The target is the C-CAP/cofactor C-like domain of mouse TBCC domain-containing protein 1.

Target sequence: PRLHRIVVMSQVYKQTLAKSSETLVGAHVRAHRCSESFIYLLSPLRSMTIEKCRNSTFVLGPVETTLHLHDCENLKVIAVCHRLSISSTTSCTFHIMTPSRPLILSGNQTVTFAPFHTHYPMLEDHMARTGL

Starting minibinder sequence: EKYRYLNVNLVLPKDEEITVKDKEGVEAKLEELADWPSEDPNEPPPYAYYKLSITIPLEYKGRVLLDIRKSSGGKQPLALLEIN

Predicted starting complex, target first:
Amino acid sequence: PRLHRIVVMSQVYKQTLAKSSETLVGAHVRAHRCSESFIYLLSPLRSMTIEKCRNSTFVLGPVETTLHLHDCENLKVIAVCHRLSISSTTSCTFHIMTPSRPLILSGNQTVTFAPFHTHYPMLEDHMARTGL
Amino acid sequence: EKYRYLNVNLVLPKDEEITVKDKEGVEAKLEELADWPSEDPNEPPPYAYYKLSITIPLEYKGRVLLDIRKSSGGKQPLALLEIN
Repeated sequence: PRLHRIVVMSQVYKQTLAKSSETLVGAHVRAHRCSESFIYLLSPLRSMTIEKCRNSTFVLGPVETTLHLHDCENLKVIAVCHRLSISSTTSCTFHIMTPSRPLILSGNQTVTFAPFHTHYPMLEDHMARTGL
Repeated sequence: EKYRYLNVNLVLPKDEEITVKDKEGVEAKLEELADWPSEDPNEPPPYAYYKLSITIPLEYKGRVLLDIRKSSGGKQPLALLEIN
């Protein structure tokens, strides 16, 4: 059995969604087929997968293990993470703070890395809880 | 010739001499394109939009590891990339 919660967000469309609940703390989170949305997940996460999402902005609390993007288009992603992995992704901008080398796999086009300047009140505490 | 090409965009400090460290046989070129808009319109833009162009021989084996940093020798990199 798994030791961590799995949280799935599917088909979020034209919404601003903000969550910082305890159910996200240490969770494996997956966003799938979301579009035209602003998604704020302001809790420390175990992992994050963003798949088949388009035209959206993700602002994440620290991701303890891996932030993975697959098959995405026109996203803005703001996060602190241990490792970032990107595949089959187009026209995305990453404002990422990470101790590792971002891994750029196959199928990417127009990937941009830009400075990380984001702050929210619990950010430092969440970074401490995830070892970042 | 037998190469593959990859372009990655980077937002890096303006007016800095920037060095890209790569392995022998892999060519990396950094080209400043345009100013990245500043948050304060009364300040000159501190960042610019760069295109990093990478040429990798098709027979190259291993991971391509790139280290982008100021030539002035600071210990922190401006960007680190792994290409597979």

Every structure and binding effect described here is a computational prediction, not a measurement.

## Variant 1: Asn9→Arg

Asn9→Arg, in the binder's first strand, is predicted to destabilize the complex relative to the starting design. A short amide gives way to a long, positively charged side chain, but neither design docks reliably, so contacts cannot explain the result.

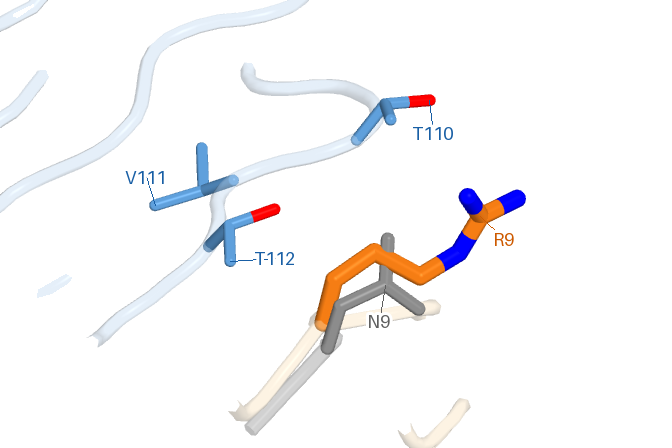
Asn9→Arg near target Thr110, Val111 and Thr112, with the old side chain gray, the new one orange and target residues blue. These views use one predicted model apiece and draw its polar contacts as dashes; the discussion ignores those that don't recur across predictions.

## Variant 2: Asn9→Leu and Tyr49→Ser

Pairing Asn9→Leu with Tyr49→Ser, in strand 4, gives a poorer predicted binder than the start. One change removes a polar group and the other an aromatic ring. The binder's placement remains uncertain, and their effects cannot be separated.

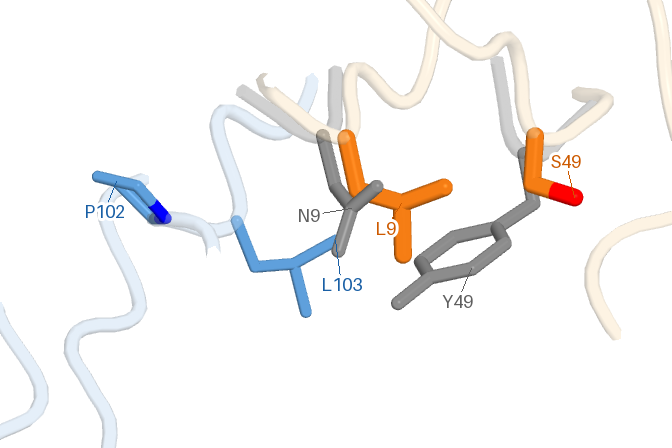
Asn9→Leu and Tyr49→Ser near target Pro102 and Leu103, with the old binder superimposed on the new pose.

## Variant 3: Leu80→Ile

Leu80→Ile, in strand 6, underperforms the start in silico. The side chain stays hydrophobic but branches closer to the backbone. There is no trustworthy model of the complex to show why that matters.

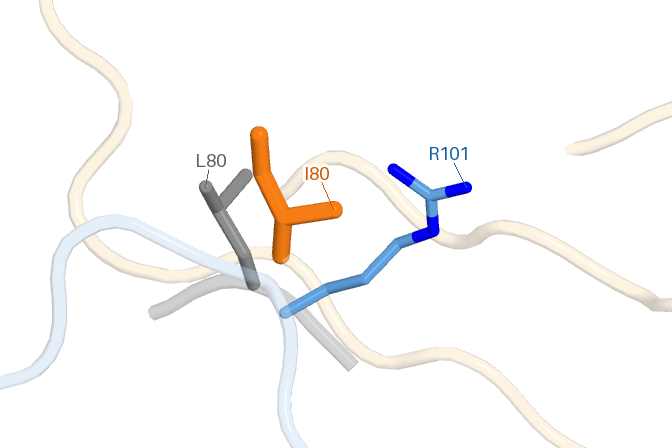
Leu80→Ile beside target Arg101.

## Variant 4: Asn9→His and Leu65→Trp

Asn9→His with Leu65→Trp, in strand 5, is inferior to the start by the score. Both changes introduce rings, and still no dependable binding mode emerges, so the cause is unclear.

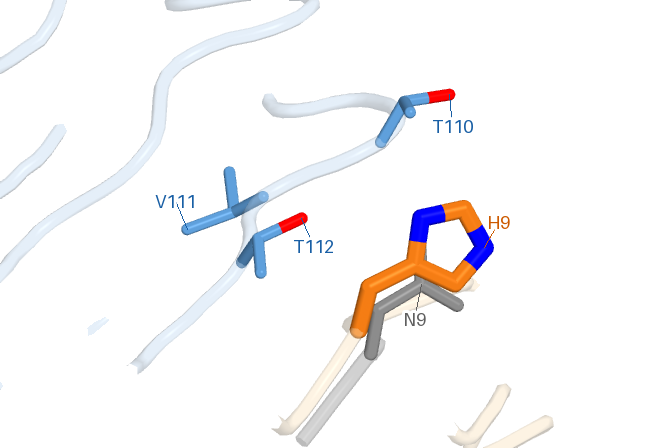
Asn9→His with target Thr110, Val111 and Thr112.

## Variant 5: Leu66→Met

Leu66→Met, also in strand 5, is predicted to destabilize the complex. Methionine is more flexible than leucine, but the docking is too uncertain to interpret. The starting design remains the running best.

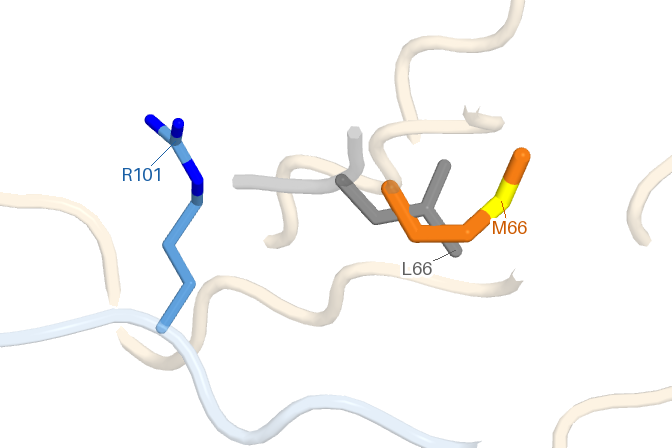
Leu66→Met with target Arg101.

## Variant 6: Ile83→Asp

Ile83→Asp, in strand 6, slightly outperforms the start in silico and becomes the running best. The binder now has a credible placement, in which Asp83 grazes target Ile104, Leu105 and Ser106. Such light contact does not explain why a carboxylate helps.

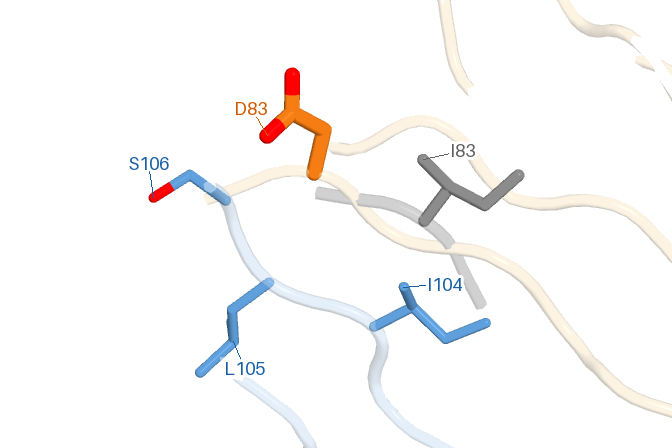
Ile83→Asp beside target Ile104, Leu105 and Ser106.

## Variant 7: Lys23→Ser and Leu80→Ser

The loop change Lys23→Ser, combined with Leu80→Ser, leaves predicted binding about the same, and neither is kept. Binder position 23 has no lasting contact with the target before or after, while position 80 rests against target Arg101 as either leucine or serine.

The binder does shift: its Leu6 meets target Ile104, its Trp36 meets target Pro115, and its Tyr49 hydrogen-bonds to target Thr112. New contacts do not necessarily make a better design.

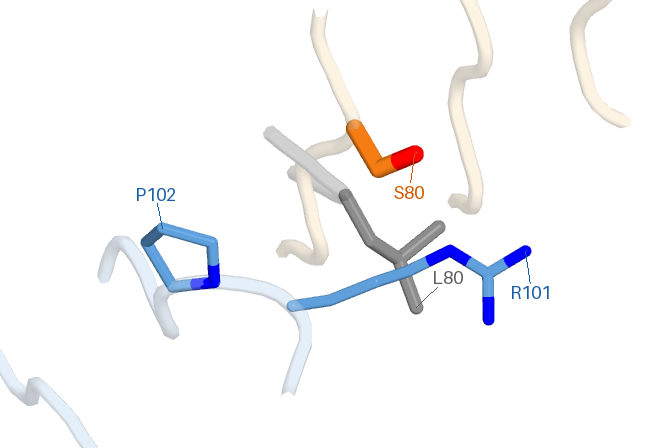
Leu80→Ser near target Arg101 and Pro102.

## Variant 8: Leu80→Ser and Asp83→Ile

Leu80→Ser with Asp83→Ile is predicted to stabilize the complex greatly, and both changes are carried forward. Binder Ser80 still lies against target Arg101, while Ile83 packs against target Ile104, a hydrophobic partner that aspartate only brushed. The binder also repositions, so that its Leu81 meets target Pro102 and Phe113 and its Glu82 makes a backbone hydrogen bond to the backbone of target Pro102.

Because Ile83 is the original residue, this design differs from the start only by Leu80→Ser, which isolates the serine's benefit in that setting. It may let strand 6 settle more favorably. The lack of benefit in variant 7 suggests that it depends on Ile83, although that variant also changes position 23.

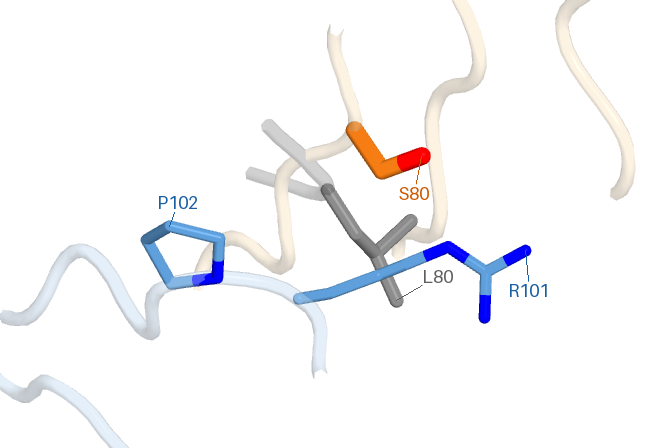
Leu80→Ser with target Arg101 and Pro102.

## Variant 9: Ser80→Glu and Asn84→Val

Ser80→Glu with Asn84→Val, at the binder's C-terminus, makes a far poorer predicted binder. In the running best, Ser80 touches target Arg101, while Asn84 shares a backbone hydrogen bond with target Ile104 and lies against target Leu105. After the changes, the binder no longer docks reliably. Glutamate near arginine might look like a promising salt bridge, but either change could be unsettling this end of the chain.

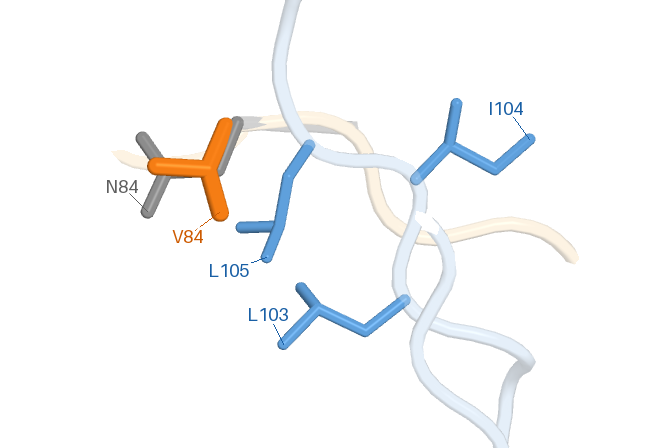
Asn84→Val near target Leu103, Ile104 and Leu105.

## Variant 10: Leu6→Asp and Tyr49→Leu

Leu6→Asp, in strand 1, together with Tyr49→Leu is superior by the score and becomes the running best. Both sites remain peripheral. Binder position 6 skims target Ile104 and Asn108 before, and Ile104 and Leu105 after, while position 49 only brushes target Thr112 throughout. Binder Val8, however, now packs against target Ile104, so the gain may come indirectly from a better seating of strand 1. Neither change can be credited alone.

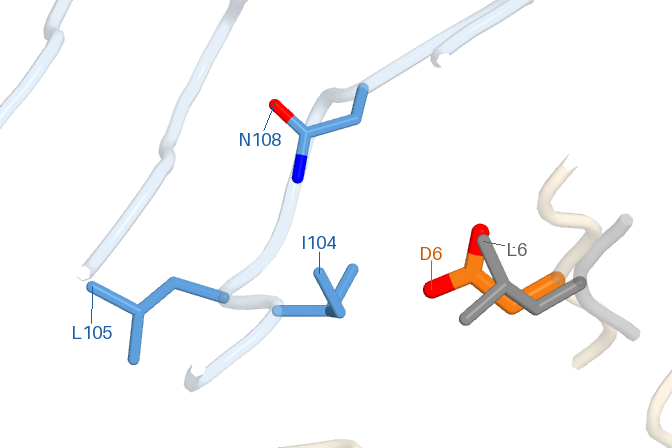
Leu6→Asp with target Ile104, Leu105 and Asn108.

## Variant 11: Trp36→Tyr

Trp36→Tyr, in a binder loop, performs about as well as the running best in silico and is not kept. Tryptophan lightly touches target Ala114, and tyrosine is similarly marginal against target His95 and Ala114. Binder Pro44 gains contact with target His117 to no clear benefit. Either ring seems acceptable at this edge.

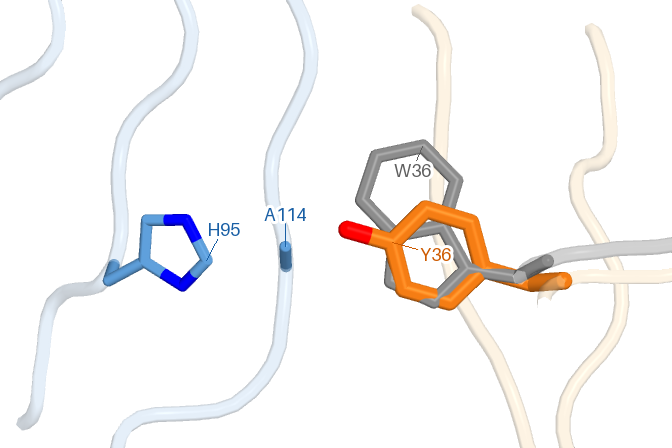
Trp36→Tyr near target His95 and Ala114.

## Variant 12: Asp22→Ala and Ala34→Ser

Asp22→Ala, in a loop, and Ala34→Ser, in strand 3, leave the score essentially level, so the running best stands. Neither site engages the target in either form. Elsewhere, binder Tyr5 gains contact with target Ile104, and binder Asn7 touches target Asn108 and hydrogen-bonds to its backbone. Losses may offset this: binder Val8 leaves target Ile104, and binder Asn9 loses its hydrogen bond to target Thr112.

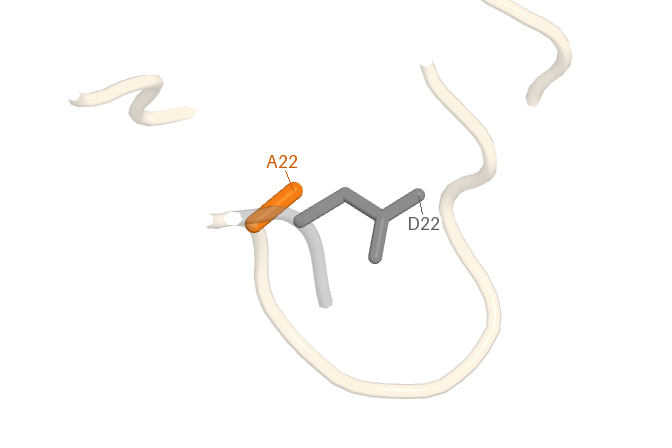
Asp22→Ala, with no target residue near enough to draw.

## Variant 13: Lys21→Glu and Ser80→Ile

Lys21→Glu, in strand 2, with Ser80→Ile gives a comparable predicted binder and is not carried forward. Binder position 21 stays out of the interface. Ile80 keeps the contact with target Arg101, adds target Leu103, and forms backbone hydrogen bonds with target Pro102 and Ile104. Binder Asn7 also bonds to target Asn108 and Gln109.

In exchange, binder Val8, Asn9 and Leu81 lose their respective interactions with target Ile104, Thr112 and Pro102. Isoleucine is tolerated here despite its showing in variant 3, so position 80 does not simply demand a small residue.

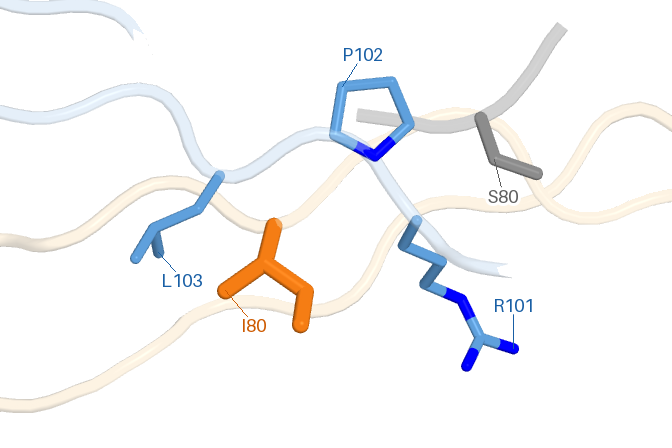
Ser80→Ile with target Arg101, Pro102 and Leu103, the old binder overlaid on the new pose.

## Variant 14: Glu1→Gly and Leu10→Val

Glu1→Gly, at the N-terminus, and Leu10→Val, in strand 1, have little net effect on predicted stability and are set aside. Position 1 holds no contact either way. Binder Leu10 packs against target Phe113, which the shorter valine scarcely reaches. Binder Tyr47 also leaves target Pro115, while binder Trp36 settles against target Ala114, perhaps compensating.

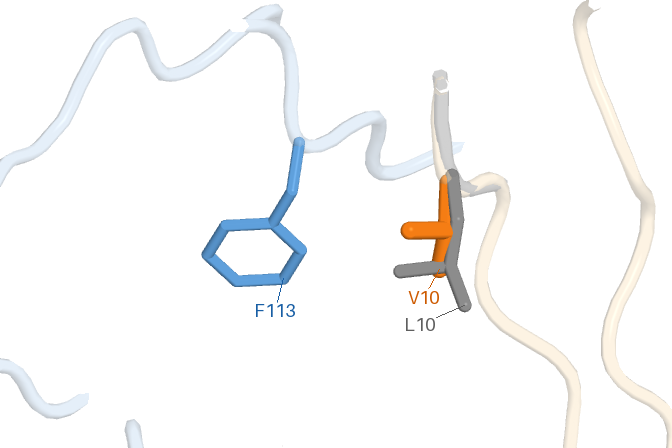
Leu10→Val beside target Phe113.

## Variant 15: Ala34→Ser and Pro46→Lys

Ala34→Ser with the loop change Pro46→Lys is slightly superior by the score and becomes the running best. Neither position makes persistent contact with the target before or after, so contacts do not explain the gain. Replacing proline frees the backbone and might help the neighboring binder Tyr47 settle, but that is conjecture.

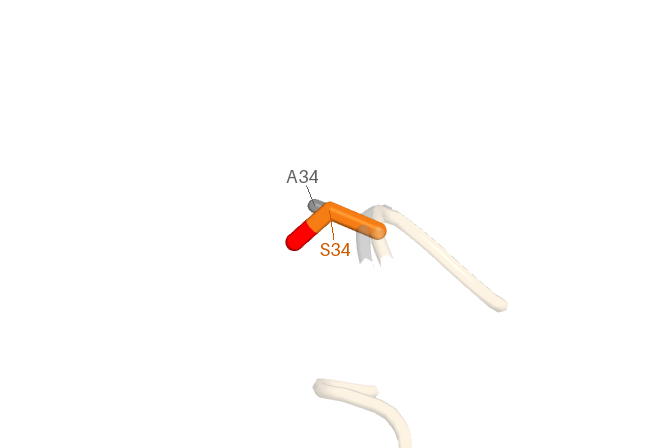
Ala34→Ser, with no target residue close enough to show.

## Variant 16: Leu65→Tyr and Ile83→Trp

With Leu65→Tyr and Ile83→Trp, the binder underperforms the running best in silico, and both changes are dropped. Each position keeps its partner, target Arg101 for 65 and target Ile104 for 83. However, binder Leu81 loses target Ile104, and binder Asn84 loses both its backbone hydrogen bond to that residue and its packing against target Leu105.

New contacts from binder Glu39 to target His117 and from binder Glu82 to target Arg101 apparently do not compensate. Added bulk may lift the binder's C-terminal end away, though neither ring is tested alone.

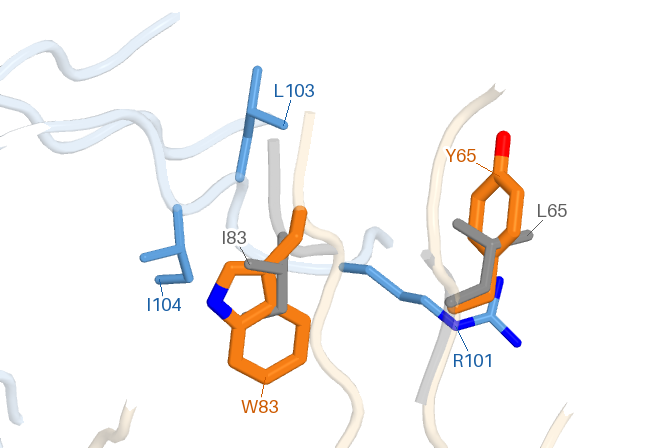
Ile83→Trp and Leu65→Tyr with target Arg101, Leu103 and Ile104.

## Variant 17: Asp22→Ala

Asp22→Ala alone yields a slightly better predicted binder and is kept. It removes a negative charge from a loop position with no regular target contact, so the interface offers no direct explanation. This design differs from the neutral variant 12 only by Pro46→Lys, which hints that position 46 contributes in this background.

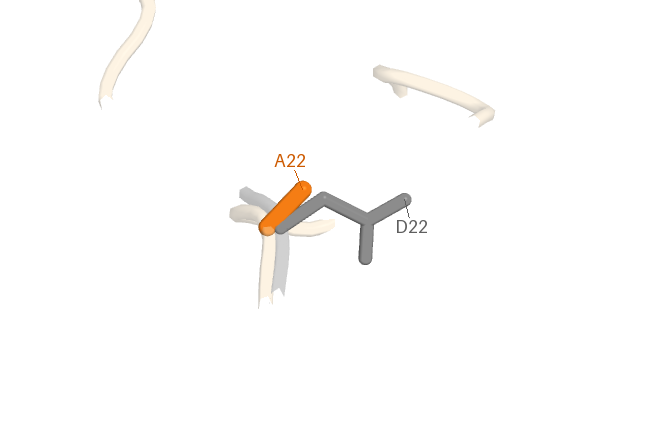
Asp22→Ala, with no target residue within drawing range.

## The overall best design

Variant 17 is the overall best, a far better predicted binder than the start, with a confidently modelled interface. It carries Leu6→Asp, Asp22→Ala, Ala34→Ser, Pro46→Lys, Tyr49→Leu and Leu80→Ser.

Final sequence: EKYRYDNVNLVLPKDEEITVKAKEGVEAKLEELSDWPSEDPNEPPKYALYKLSITIPLEYKGRVLLDIRKSSGGKQPLASLEIN

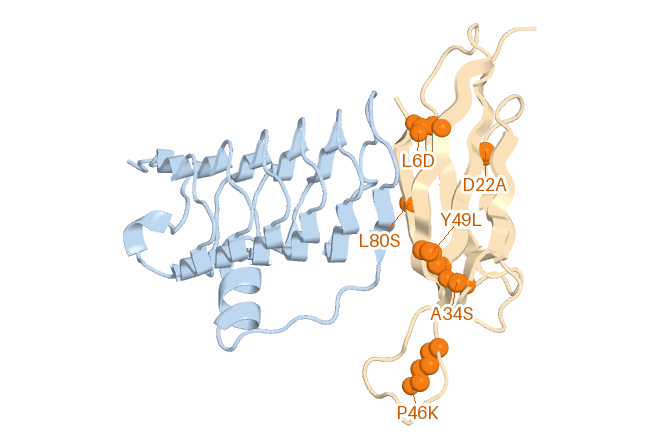
The final complex, with the target pale blue, the binder pale orange and side chains that differ from the start as orange spheres.

## What this target wants

The predictions favor two binder segments that hydrogen-bond to the target's backbone. In strand 1, Asn9 pairs with target Val111 and Phe113, and Val11 with target Phe113. At the C-terminal end, Glu82 pairs with target Pro102 and Ile104, and Asn84 with target Ile104. Binder Asn9 also hydrogen-bonds to target Thr112. Every variant replacing it fares worse, although all are made on the unreliably docked start.

Around these bonds, the models favor medium-sized aliphatic side chains. Binder Val8, Leu10, Leu81 and Ile83 together cover target Ile104 and Phe113, while binder Val11 and the aromatic Tyr47 meet target Pro115. Target Arg101 is met by packing from binder Leu65 and Ser80 and a salt bridge from binder Asp67. Several of these binder positions are never varied, so their support is structural only.

The clearest preference is for serine over leucine at binder position 80, with isoleucine at 83. The predictions disfavor combining Glu80 with Val84, or placing large aromatics at both 65 and 83. Peripheral positions allow more variety, with smaller predicted gains.